Client: What is the target, and where does the binder sit on it?

Consultant: It is a ubiquitin-like domain-containing protein from Candidatus Arthromitus, possibly just one domain of it. The site is a patch of largely hydrophobic strand residues, bordered by polar loops and short helices. Structures and outcomes here are all computed, with each effect judged by comparing modelled interfaces, and none is measured.

Client: The target sequence is: MVYIQVCIPEKNRIYDFKISTQLNIATLKSLILEAVYNVKYDNEFIRENYLFLSFNDNKKLEDDLTIDDYAIHNGEKFLLI

The starting nanobody is: QVQLQESGGGTVQPGGSLKLSCSAAPELTFGNSIVGWFRQAPGQEREFVAGIDWAGGELYYADSVKGRFTISRDNAMNAVYLQMNSVKAEDTAVYYCAAIVLSSGGRPESFRTYWGQGTQVTVSS

Backbone model:
């Protein structure tokens, strides 16, 4: 489990999440979107319309990789656009 | 107080081109920020279109516009541009410029997104 912060520009807010490090980025985006917008999108729609970026290096995180693949630690901040 | 100003919207034919501009007030600095464009069609959520990592210069595109739209910047003019080519009816929307200001060093101090007022793009024959 890791704690992360996710910035959502449309909401102009930062959201805190406790997540499994074994989640892939596609699943993580889906969980965040469901929690914030109360909407279940399919993975293709999410892939086409939402990017997950690390604040630390402004790098796009790839959908098929996991939190573990990126060596993410507690308190790390991300942008979902 | 509006810190971002869009221009260049209008009516364009399918397959045509249009260039949008966004300029920032001088007090809004883009240091550690992502600056770019979002759009909203009637009855839909506002969606990301394209952005630029101001410090590193990396460009981001939504898959729906890749290969058709190009984002660019002019640091001297404190401006960001969206070149829209091969436009489709589905590109009809209000386009908003946004600056997503990040904390120095990537740490949260005060995350803030600044929005322009929007400029209408209509794709019709």
């Amino acid at each position: 489990m890791v704690y992360i912060q996710v910035c959502i520009p449309e909401k102009n807010r930062i959201y805190d999440f406790k997540i499994s490090t074994q989640l892939n980025i596609a699943t993580l985006k889906s969980l965040i979107l469901e929690a914030v917008y109360n909407v279940k999108y399919d993975n293709e729609f999410i892939r086409e319309n939402y990017l997950f970026l690390s604040f630390n290096d402004n790098k796009k995180l790839e959908d098929d990789l996991t939190i573990d693949d990126y060596a993410i630690h507690n308190g790390e901040k991300f942008l979902l656009i | 107080q509006v810190q971002l100003q869009e221009s260049g919207g209008g009516t364009v034919q399918p397959g045509g081109s249009l260039k949008l501009s966004c300029s920032a007030a001088p007090e809004l600095t883009f240091g550690n920020s992502i600056v770019g464009w979002f759009r909203q069609a009637p009855g839909q959520e506002r969606e990301f279109v394209a952005g630029i990592d101001w410090a590193g210069g990396e460009l981001y595109y939504a898959d729906s516009v890749k290969g058709r739209f190009t984002i660019s910047r002019d640091n001297a003019m404190n401006a960001v541009y969206l070149q829209m080519n091969s436009v489709k009816a589905e590109d009809t929307a209000v386009y908003y410029c946004a600056a997503i200001v990040l904390s120095s060093g990537g740490r949260p101090e005060s995350f803030r997104t600044y929005w322009g007022q929007g400029t209408q793009v209509t794709v019709s024959s």

Numbering runs sequentially along each chain, with no antibody scheme. Each trial mutates the best binder so far, the reference. What happens with asparagine 32 to glycine and leucine 102 to threonine?

Consultant: The pair comes out behind in the prediction, with no reliable placement on the target. Binder Leu102, in CDR3, rests on target Phe55, while Asn32 in CDR1 has no lasting contact. The smaller, more polar threonine may cover that ring poorly, though glycine could also loosen CDR1.

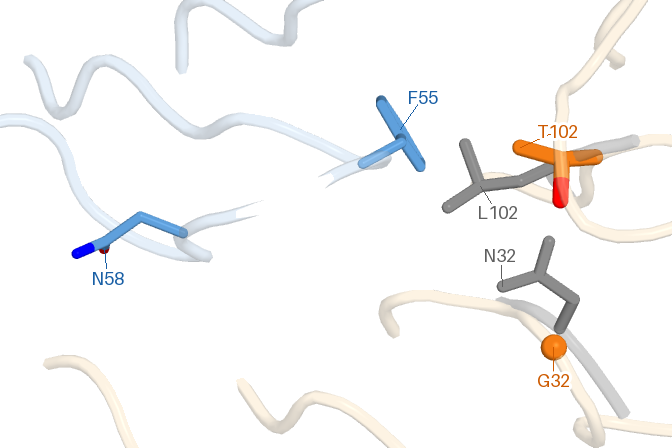
Leucine 102 to threonine and asparagine 32 to glycine near target Phe55 and Asn58, with old side chains gray, new ones orange and target residues blue. Throughout, dashed lines are the polar contacts of just the one model drawn; some don't hold up in repeat predictions, and the text doesn't count them.

Client: What about isoleucine 100 to leucine with glycine 105 to serine?

Consultant: This comes out behind too, and its position is uncertain. Binder Ile100 lies against target Pro9 and Leu79, whereas Gly105 makes no regular contact. Leucine keeps the hydrophobic character but moves the branch, which may spoil the fit.

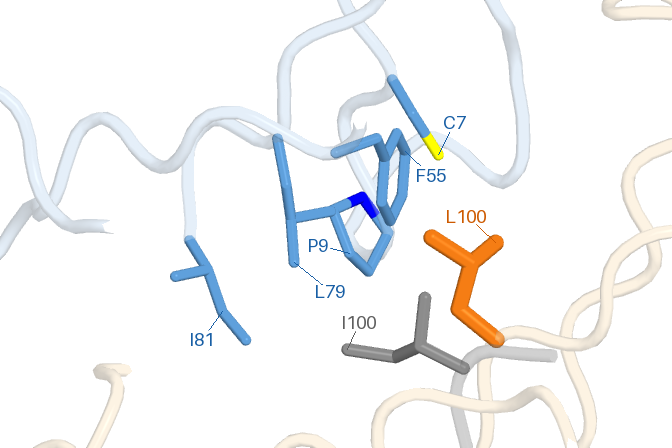
Isoleucine 100 to leucine beside target Pro9 and Leu79.

Client: And isoleucine 34 to valine, leucine 102 to isoleucine and glycine 106 to valine?

Consultant: In the prediction they come out behind, without a dependable binding mode. Binder Ile34 only grazes target Leu53 and Leu79, and Leu102 meets target Phe55. Those swaps are mild, so the loop may instead need flexibility at Gly106, which has no stable contact, but nothing isolates that.

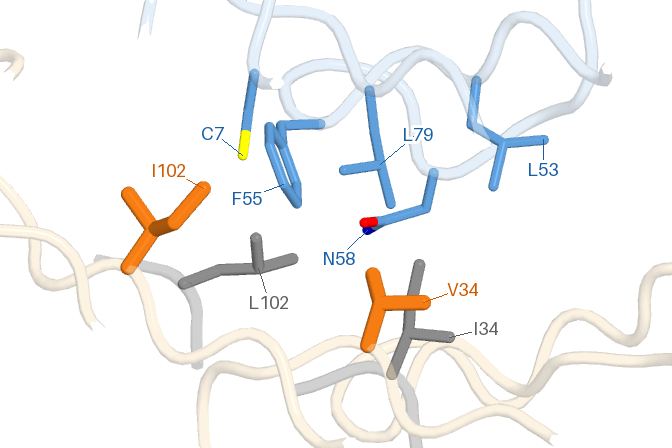
Isoleucine 34 to valine and leucine 102 to isoleucine near target Leu53, Phe55 and Leu79.

Client: How do tyrosine 60 to asparagine and phenylalanine 111 to tyrosine fare?

Consultant: They come out behind, with no settled arrangement. Binder Tyr60 in CDR2 leans on target Leu53 and hydrogen-bonds to the target's Asn58 backbone. Binder Phe111 in CDR3 nestles among target Cys7, Pro9, Asn12, Arg13, Ile14 and Phe55. Asparagine probably lacks tyrosine's reach, and an added hydroxyl may crowd the pocket around 111.

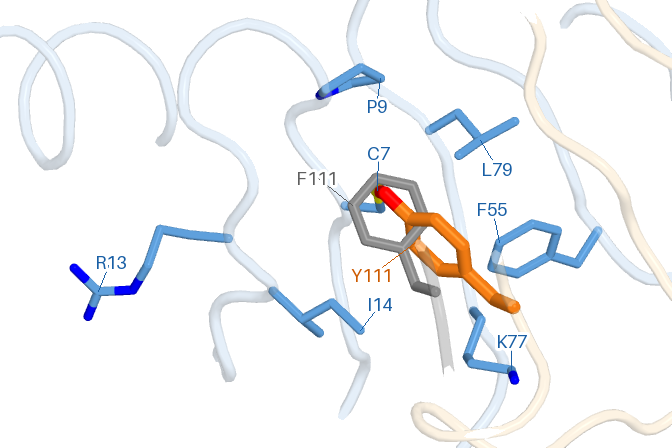
Phenylalanine 111 to tyrosine among target Cys7, Pro9, Ile14 and Phe55.

Client: Take glycine 106 to proline, proline 108 to alanine and phenylalanine 111 to proline.

Consultant: The prediction has this one coming out behind, and cannot place it firmly. It removes the binder's Phe111 ring and the Pro108 that touches target Lys77. Because proline restricts the backbone, these mutations may also reshape CDR3.

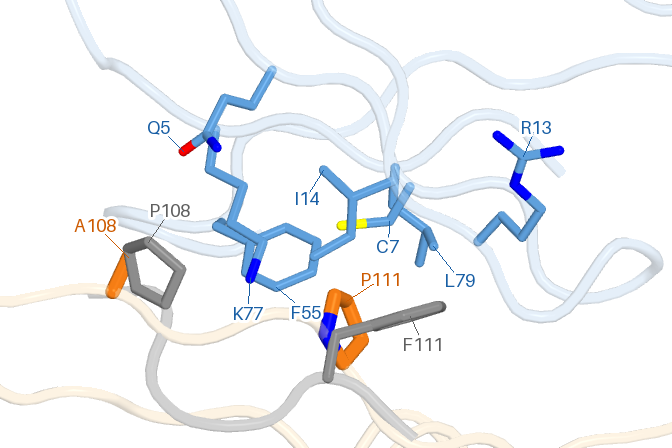
Phenylalanine 111 to proline and proline 108 to alanine, overlaid on the reference pose, near target Ile14, Phe55 and Lys77.

Client: What of isoleucine 100 to leucine with phenylalanine 111 to leucine?

Consultant: That comes out behind, with its docking in doubt. Both binder positions normally touch target Pro9, and leucine may not fill the space of a flat aromatic ring. Since Leu100 also appears in an earlier setback, the blame cannot be pinned on 111.

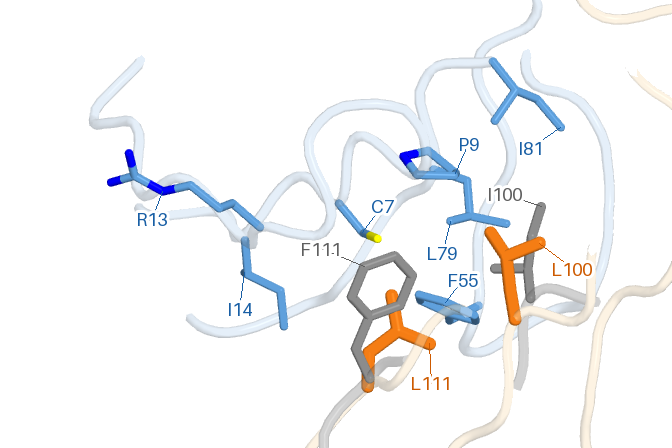
Phenylalanine 111 to leucine and isoleucine 100 to leucine around target Pro9, Phe55 and Leu79.

Client: How about tyrosine 60 to glutamine, proline 108 to leucine and threonine 113 to histidine?

Consultant: Together they come out behind in the prediction, and no trustworthy complex emerges. Binder Thr113 sits on target Pro9, its backbone hydrogen-bonded to target Asn12, and histidine may be too bulky there. The binder also gives up the Tyr60 ring against target Leu53 and the proline against target Lys77.

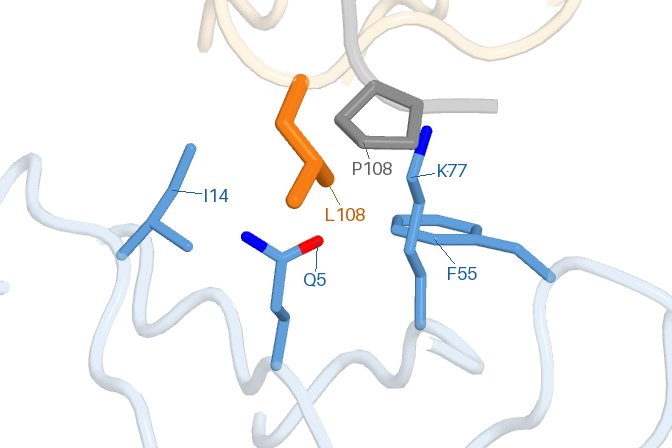
Proline 108 to leucine near target Lys77.

Client: And isoleucine 100 to leucine, phenylalanine 111 to serine and threonine 113 to alanine?

Consultant: This set comes out behind and has no clear docking position. It alters much of the binder surface around target Pro9, and serine would probably leave the Phe111 pocket largely empty.

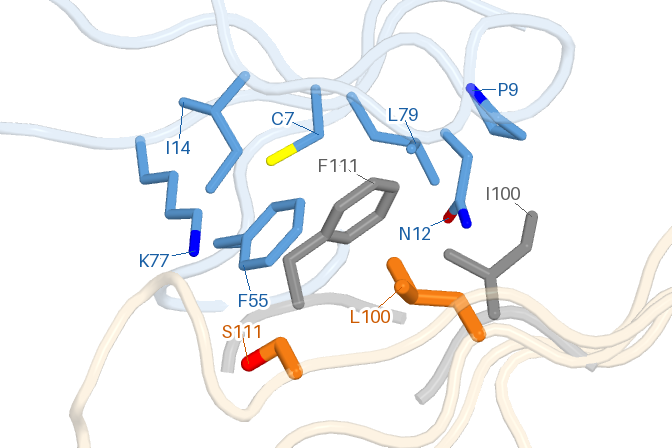
Phenylalanine 111 to serine and isoleucine 100 to leucine, overlaid on the reference pose, near target Cys7, Pro9 and Phe55.

Client: What follows from aspartate 53 to tyrosine, glycine 105 to phenylalanine and threonine 113 to valine?

Consultant: They come out about level, so the reference stays. Binder Tyr53 trades aspartate's hydrogen bond with target Asn58 for one to the target's Ser54 backbone, and lies against target Leu53 and Asn58. Val113 keeps target Pro9 but loses the bond to Asn12, and Phe105 finds no steady partner. The binder shifts, gaining Ile34 contacts with target Phe55 and Leu79 while its Asp63 leaves target Glu48. Gains and losses seem to cancel.

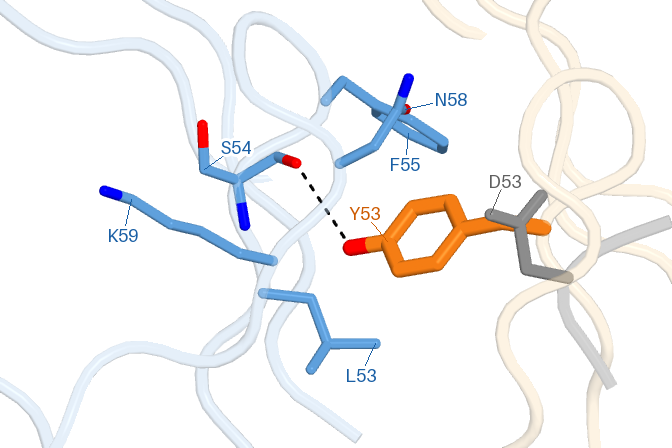
Aspartate 53 to tyrosine beside target Leu53, Ser54 and Asn58.

Client: What about aspartate 53 to serine with leucine 102 to phenylalanine?

Consultant: The prediction is essentially a tie, and neither is kept. Binder Ser53 preserves the hydrogen bond to target Asn58, suggesting that no charge is needed, and Phe102 reaches target Leu79 as well as Phe55. Perhaps offsetting that, the binder's framework residues Phe38 and Trp115 lose target Ile81 and Pro9, respectively.

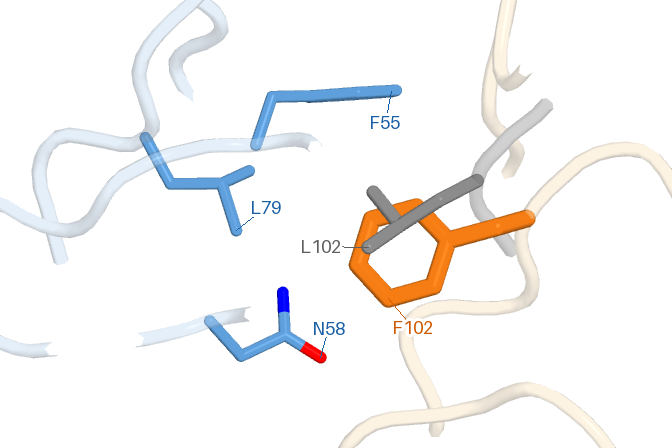
Leucine 102 to phenylalanine near target Phe55 and Leu79.

Client: Consider isoleucine 100 to methionine, arginine 112 to glutamate and threonine 113 to lysine.

Consultant: These come out behind, leaving the placement unresolved. Binder Ile100 and Thr113 are compact neighbours of target Pro9, where long, flexible replacements may fit badly. Arg112 only brushes target Asn12, so the contacts say little about its charge reversal.

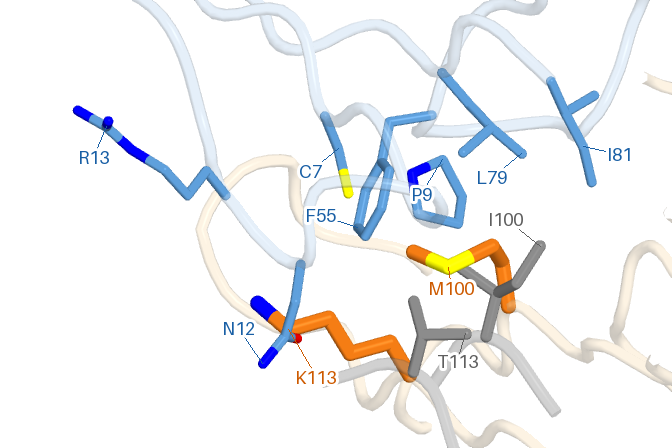
Isoleucine 100 to methionine and threonine 113 to lysine near target Pro9, Asn12 and Leu79.

Client: And phenylalanine 111 to tryptophan with arginine 112 to asparagine?

Consultant: In the prediction this comes out behind, with no convincing fit. The pocket by target Cys7 and Ile14 may suit phenylalanine's exact size, since variants with larger and smaller residues there fare poorly. Each carries another mutation, though, here at the binder's lightly engaged Arg112.

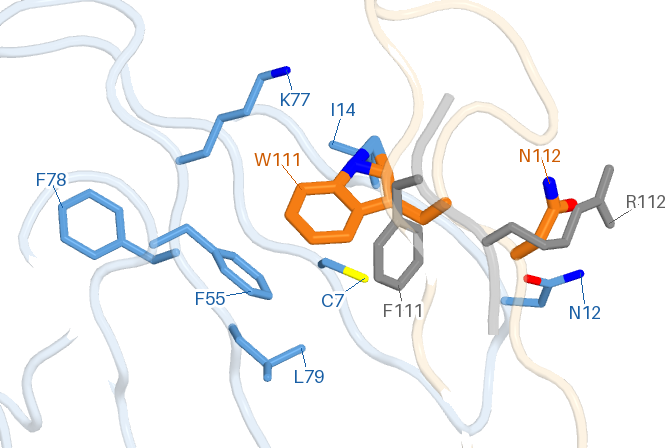
Phenylalanine 111 to tryptophan and arginine 112 to asparagine near target Cys7, Asn12, Ile14 and Phe55.

Client: How do serine 33 to asparagine, aspartate 53 to serine and leucine 102 to lysine fare?

Consultant: They come out far ahead in the prediction, and the new reference carries all three. Binder Lys102 still lies on target Phe55, as leucine does, but adds hydrogen bonds to that residue's backbone and to target Asn58. Lysine offers a hydrocarbon stem for the ring and an amino tip for nearby oxygens. Binder Ser53 keeps its bond to Asn58. Asn33 has no lasting contact, yet binder Asn32 now bonds to target Asn56 and Asn58, and the binder's Glu109 backbone to target Lys77, while Trp115 loses target Pro9. Lysine is a plausible contributor, but it is not isolated.

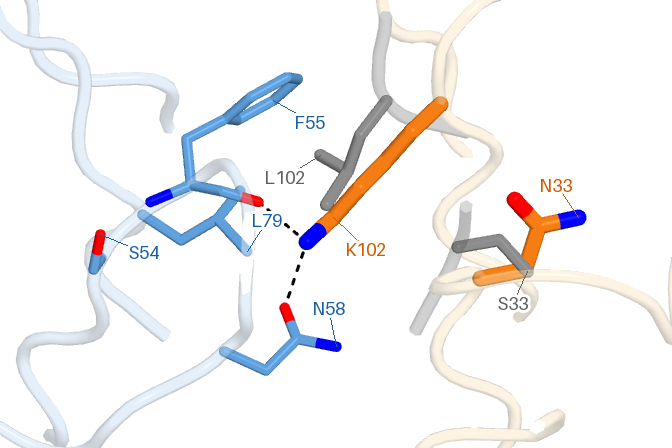
Leucine 102 to lysine and serine 33 to asparagine near target Phe55 and Asn58.

Client: What about lysine 102 to arginine, proline 108 to valine and serine 110 to tyrosine?

Consultant: Against the new reference, they come out behind. Binder Arg102 reproduces lysine's contacts, position 108 is disengaged before and after, and Tyr110 only skims target Phe55. Although binder Phe111 gains target Leu79, Thr113 loses hydrogen bonds to target Pro9 and Asn12, and Glu109 its bond to target Lys77. The cost may lie in a disturbed CDR3.

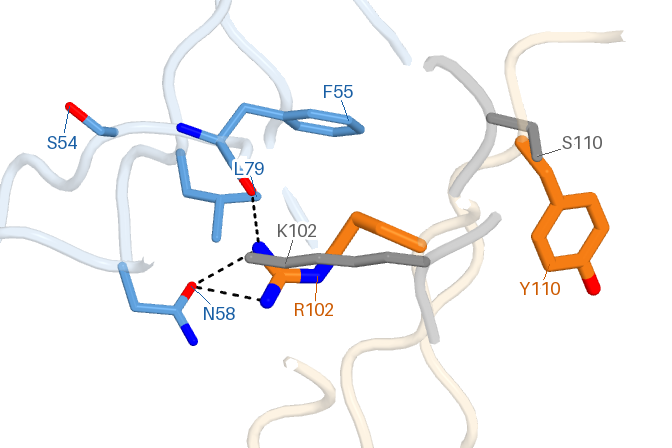
Lysine 102 to arginine and serine 110 to tyrosine near target Phe55, Asn58 and Leu79.

Client: And lysine 102 to arginine with glutamate 109 to serine and threonine 113 to leucine?

Consultant: That comes out far behind in the prediction, with no credible placement. Arginine can make lysine's contacts, and binder Glu109 holds target Lys77 through its backbone, which serine retains. Suspicion therefore falls on Leu113, which is bulkier and lacks a hydroxyl for the bonds to target Pro9 and Asn12.

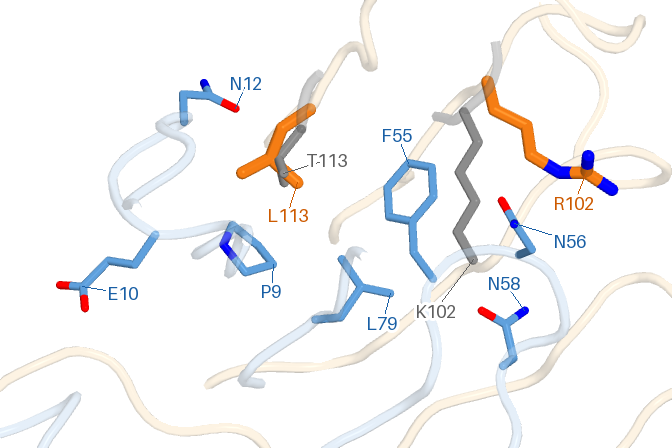
Threonine 113 to leucine and lysine 102 to arginine, overlaid on the reference pose, near target Pro9, Asn12 and Phe55.

Client: What happens with serine 53 to asparagine and lysine 102 to leucine?

Consultant: By a wide margin, the pair comes out behind. Binder Leu102 still touches target Phe55 but cannot make lysine's hydrogen bonds, and Asn53 touches target Asn58 without bonding. Binder Thr113 also loses bonds to target Pro9 and Asn12, and Tyr60 leaves target Leu51, though Ile100 gains target Leu79. This supports the value of polar contacts around Asn58, without separating the mutations.

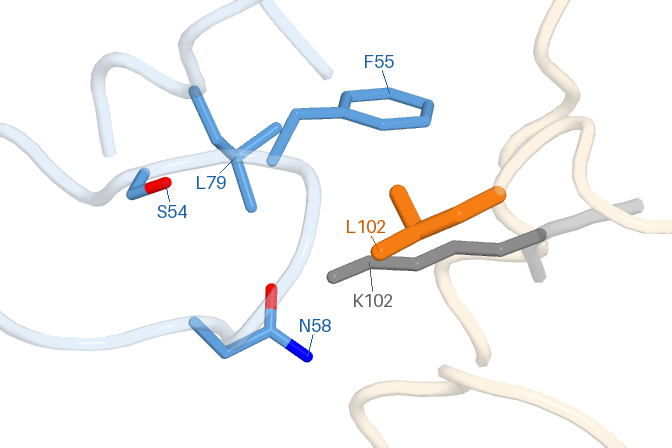
Lysine 102 to leucine beside target Phe55 and Asn58.

Client: How about serine 110 to tyrosine with threonine 113 to serine?

Consultant: This comes out ahead in the prediction, and both mutations join the reference. Binder Ser113 keeps all of threonine's contacts with target Pro9 and Asn12, while Tyr110 merely grazes target Phe55. Elsewhere, binder Lys102 and Phe111 gain target Leu79, Phe38 gains target Glu10, and binder Glu45 no longer sits close to that like charge. The Glu109 backbone bond to target Lys77 goes. Dropping a methyl may let the interface settle, but Tyr110 could contribute too.

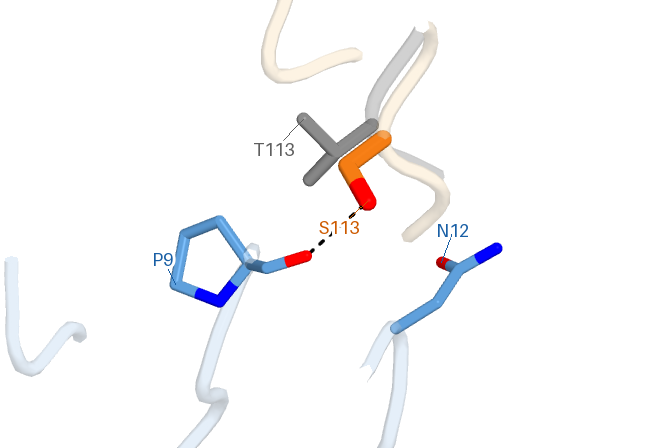
Threonine 113 to serine beside target Pro9 and Asn12.

Client: And alanine 55 to glycine with arginine 112 to threonine?

Consultant: The prediction has them coming out behind. Binder position 55 in CDR2 has no regular contact either way, and 112 just brushes target Asn12 in both forms. Yet the newly gained contacts with target Leu79 and Glu10 vanish. The mutated residues' own contacts do not explain this.

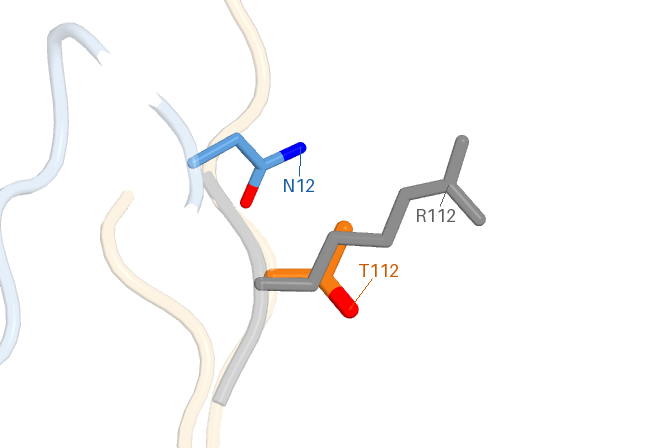
Arginine 112 to threonine near target Asn12.

Client: What of valine 35 to leucine and serine 113 to aspartate?

Consultant: They come out far behind, and the binder's position becomes uncertain. Binder Ser113 probably donates a hydrogen bond to the target's Pro9 backbone, which charged aspartate cannot do. Val35 has no steady target contact, but enlarging it could disturb the nanobody's own packing.

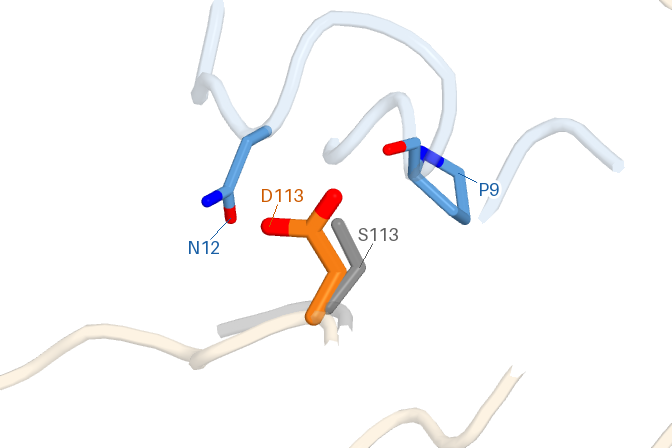
Serine 113 to aspartate, overlaid on the reference pose, beside target Pro9 and Asn12.

Client: Which design is best overall?

Consultant: The one carrying Asn33, Ser53, Lys102, Tyr110 and Ser113. It comes out far ahead of the start in the prediction, with a confidently modelled interface.

Its sequence is: QVQLQESGGGTVQPGGSLKLSCSAAPELTFGNNIVGWFRQAPGQEREFVAGISWAGGELYYADSVKGRFTISRDNAMNAVYLQMNSVKAEDTAVYYCAAIVKSSGGRPEYFRSYWGQGTQVTVSS

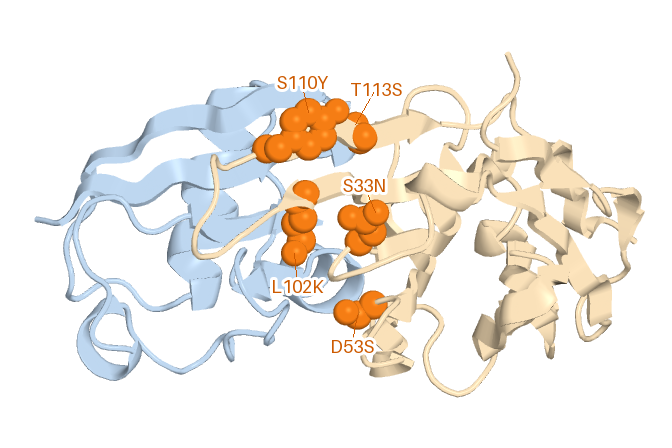
The final complex, with the target pale blue, the binder pale orange and side chains that differ from the start as orange spheres.

Client: So what does this target want from a binder?

Consultant: The predictions favor a hydrophobic centre with hydrogen bonds at its edges. That means phenylalanine at binder 111, among target Cys7, Pro9, Ile14, Phe55 and Leu79, and isoleucine at 100 against Pro9. At 102 they favor lysine, lying across target Phe55 and bonding to its backbone and to Asn58. Binder Asn32, Ser53 and Tyr60 also bond to the target's Asn58, and 113 is best served by a small hydroxyl side chain facing target Pro9 and Asn12.

The nanobody's framework takes part too, with Phe38 and Phe48 on target Ile81, Asp63 and Ser64 at target Glu48, and Trp115 on target Pro9. In CDR3, Glu109 forms a salt bridge with target Lys77.

The predictions argue against replacing binder Phe111, Ile100 or Tyr60, putting bulk or charge at 113, or giving up the polar tip at 102, and even residues with little contact deserve care. Since the mutations all come in groups, each preference remains an inference.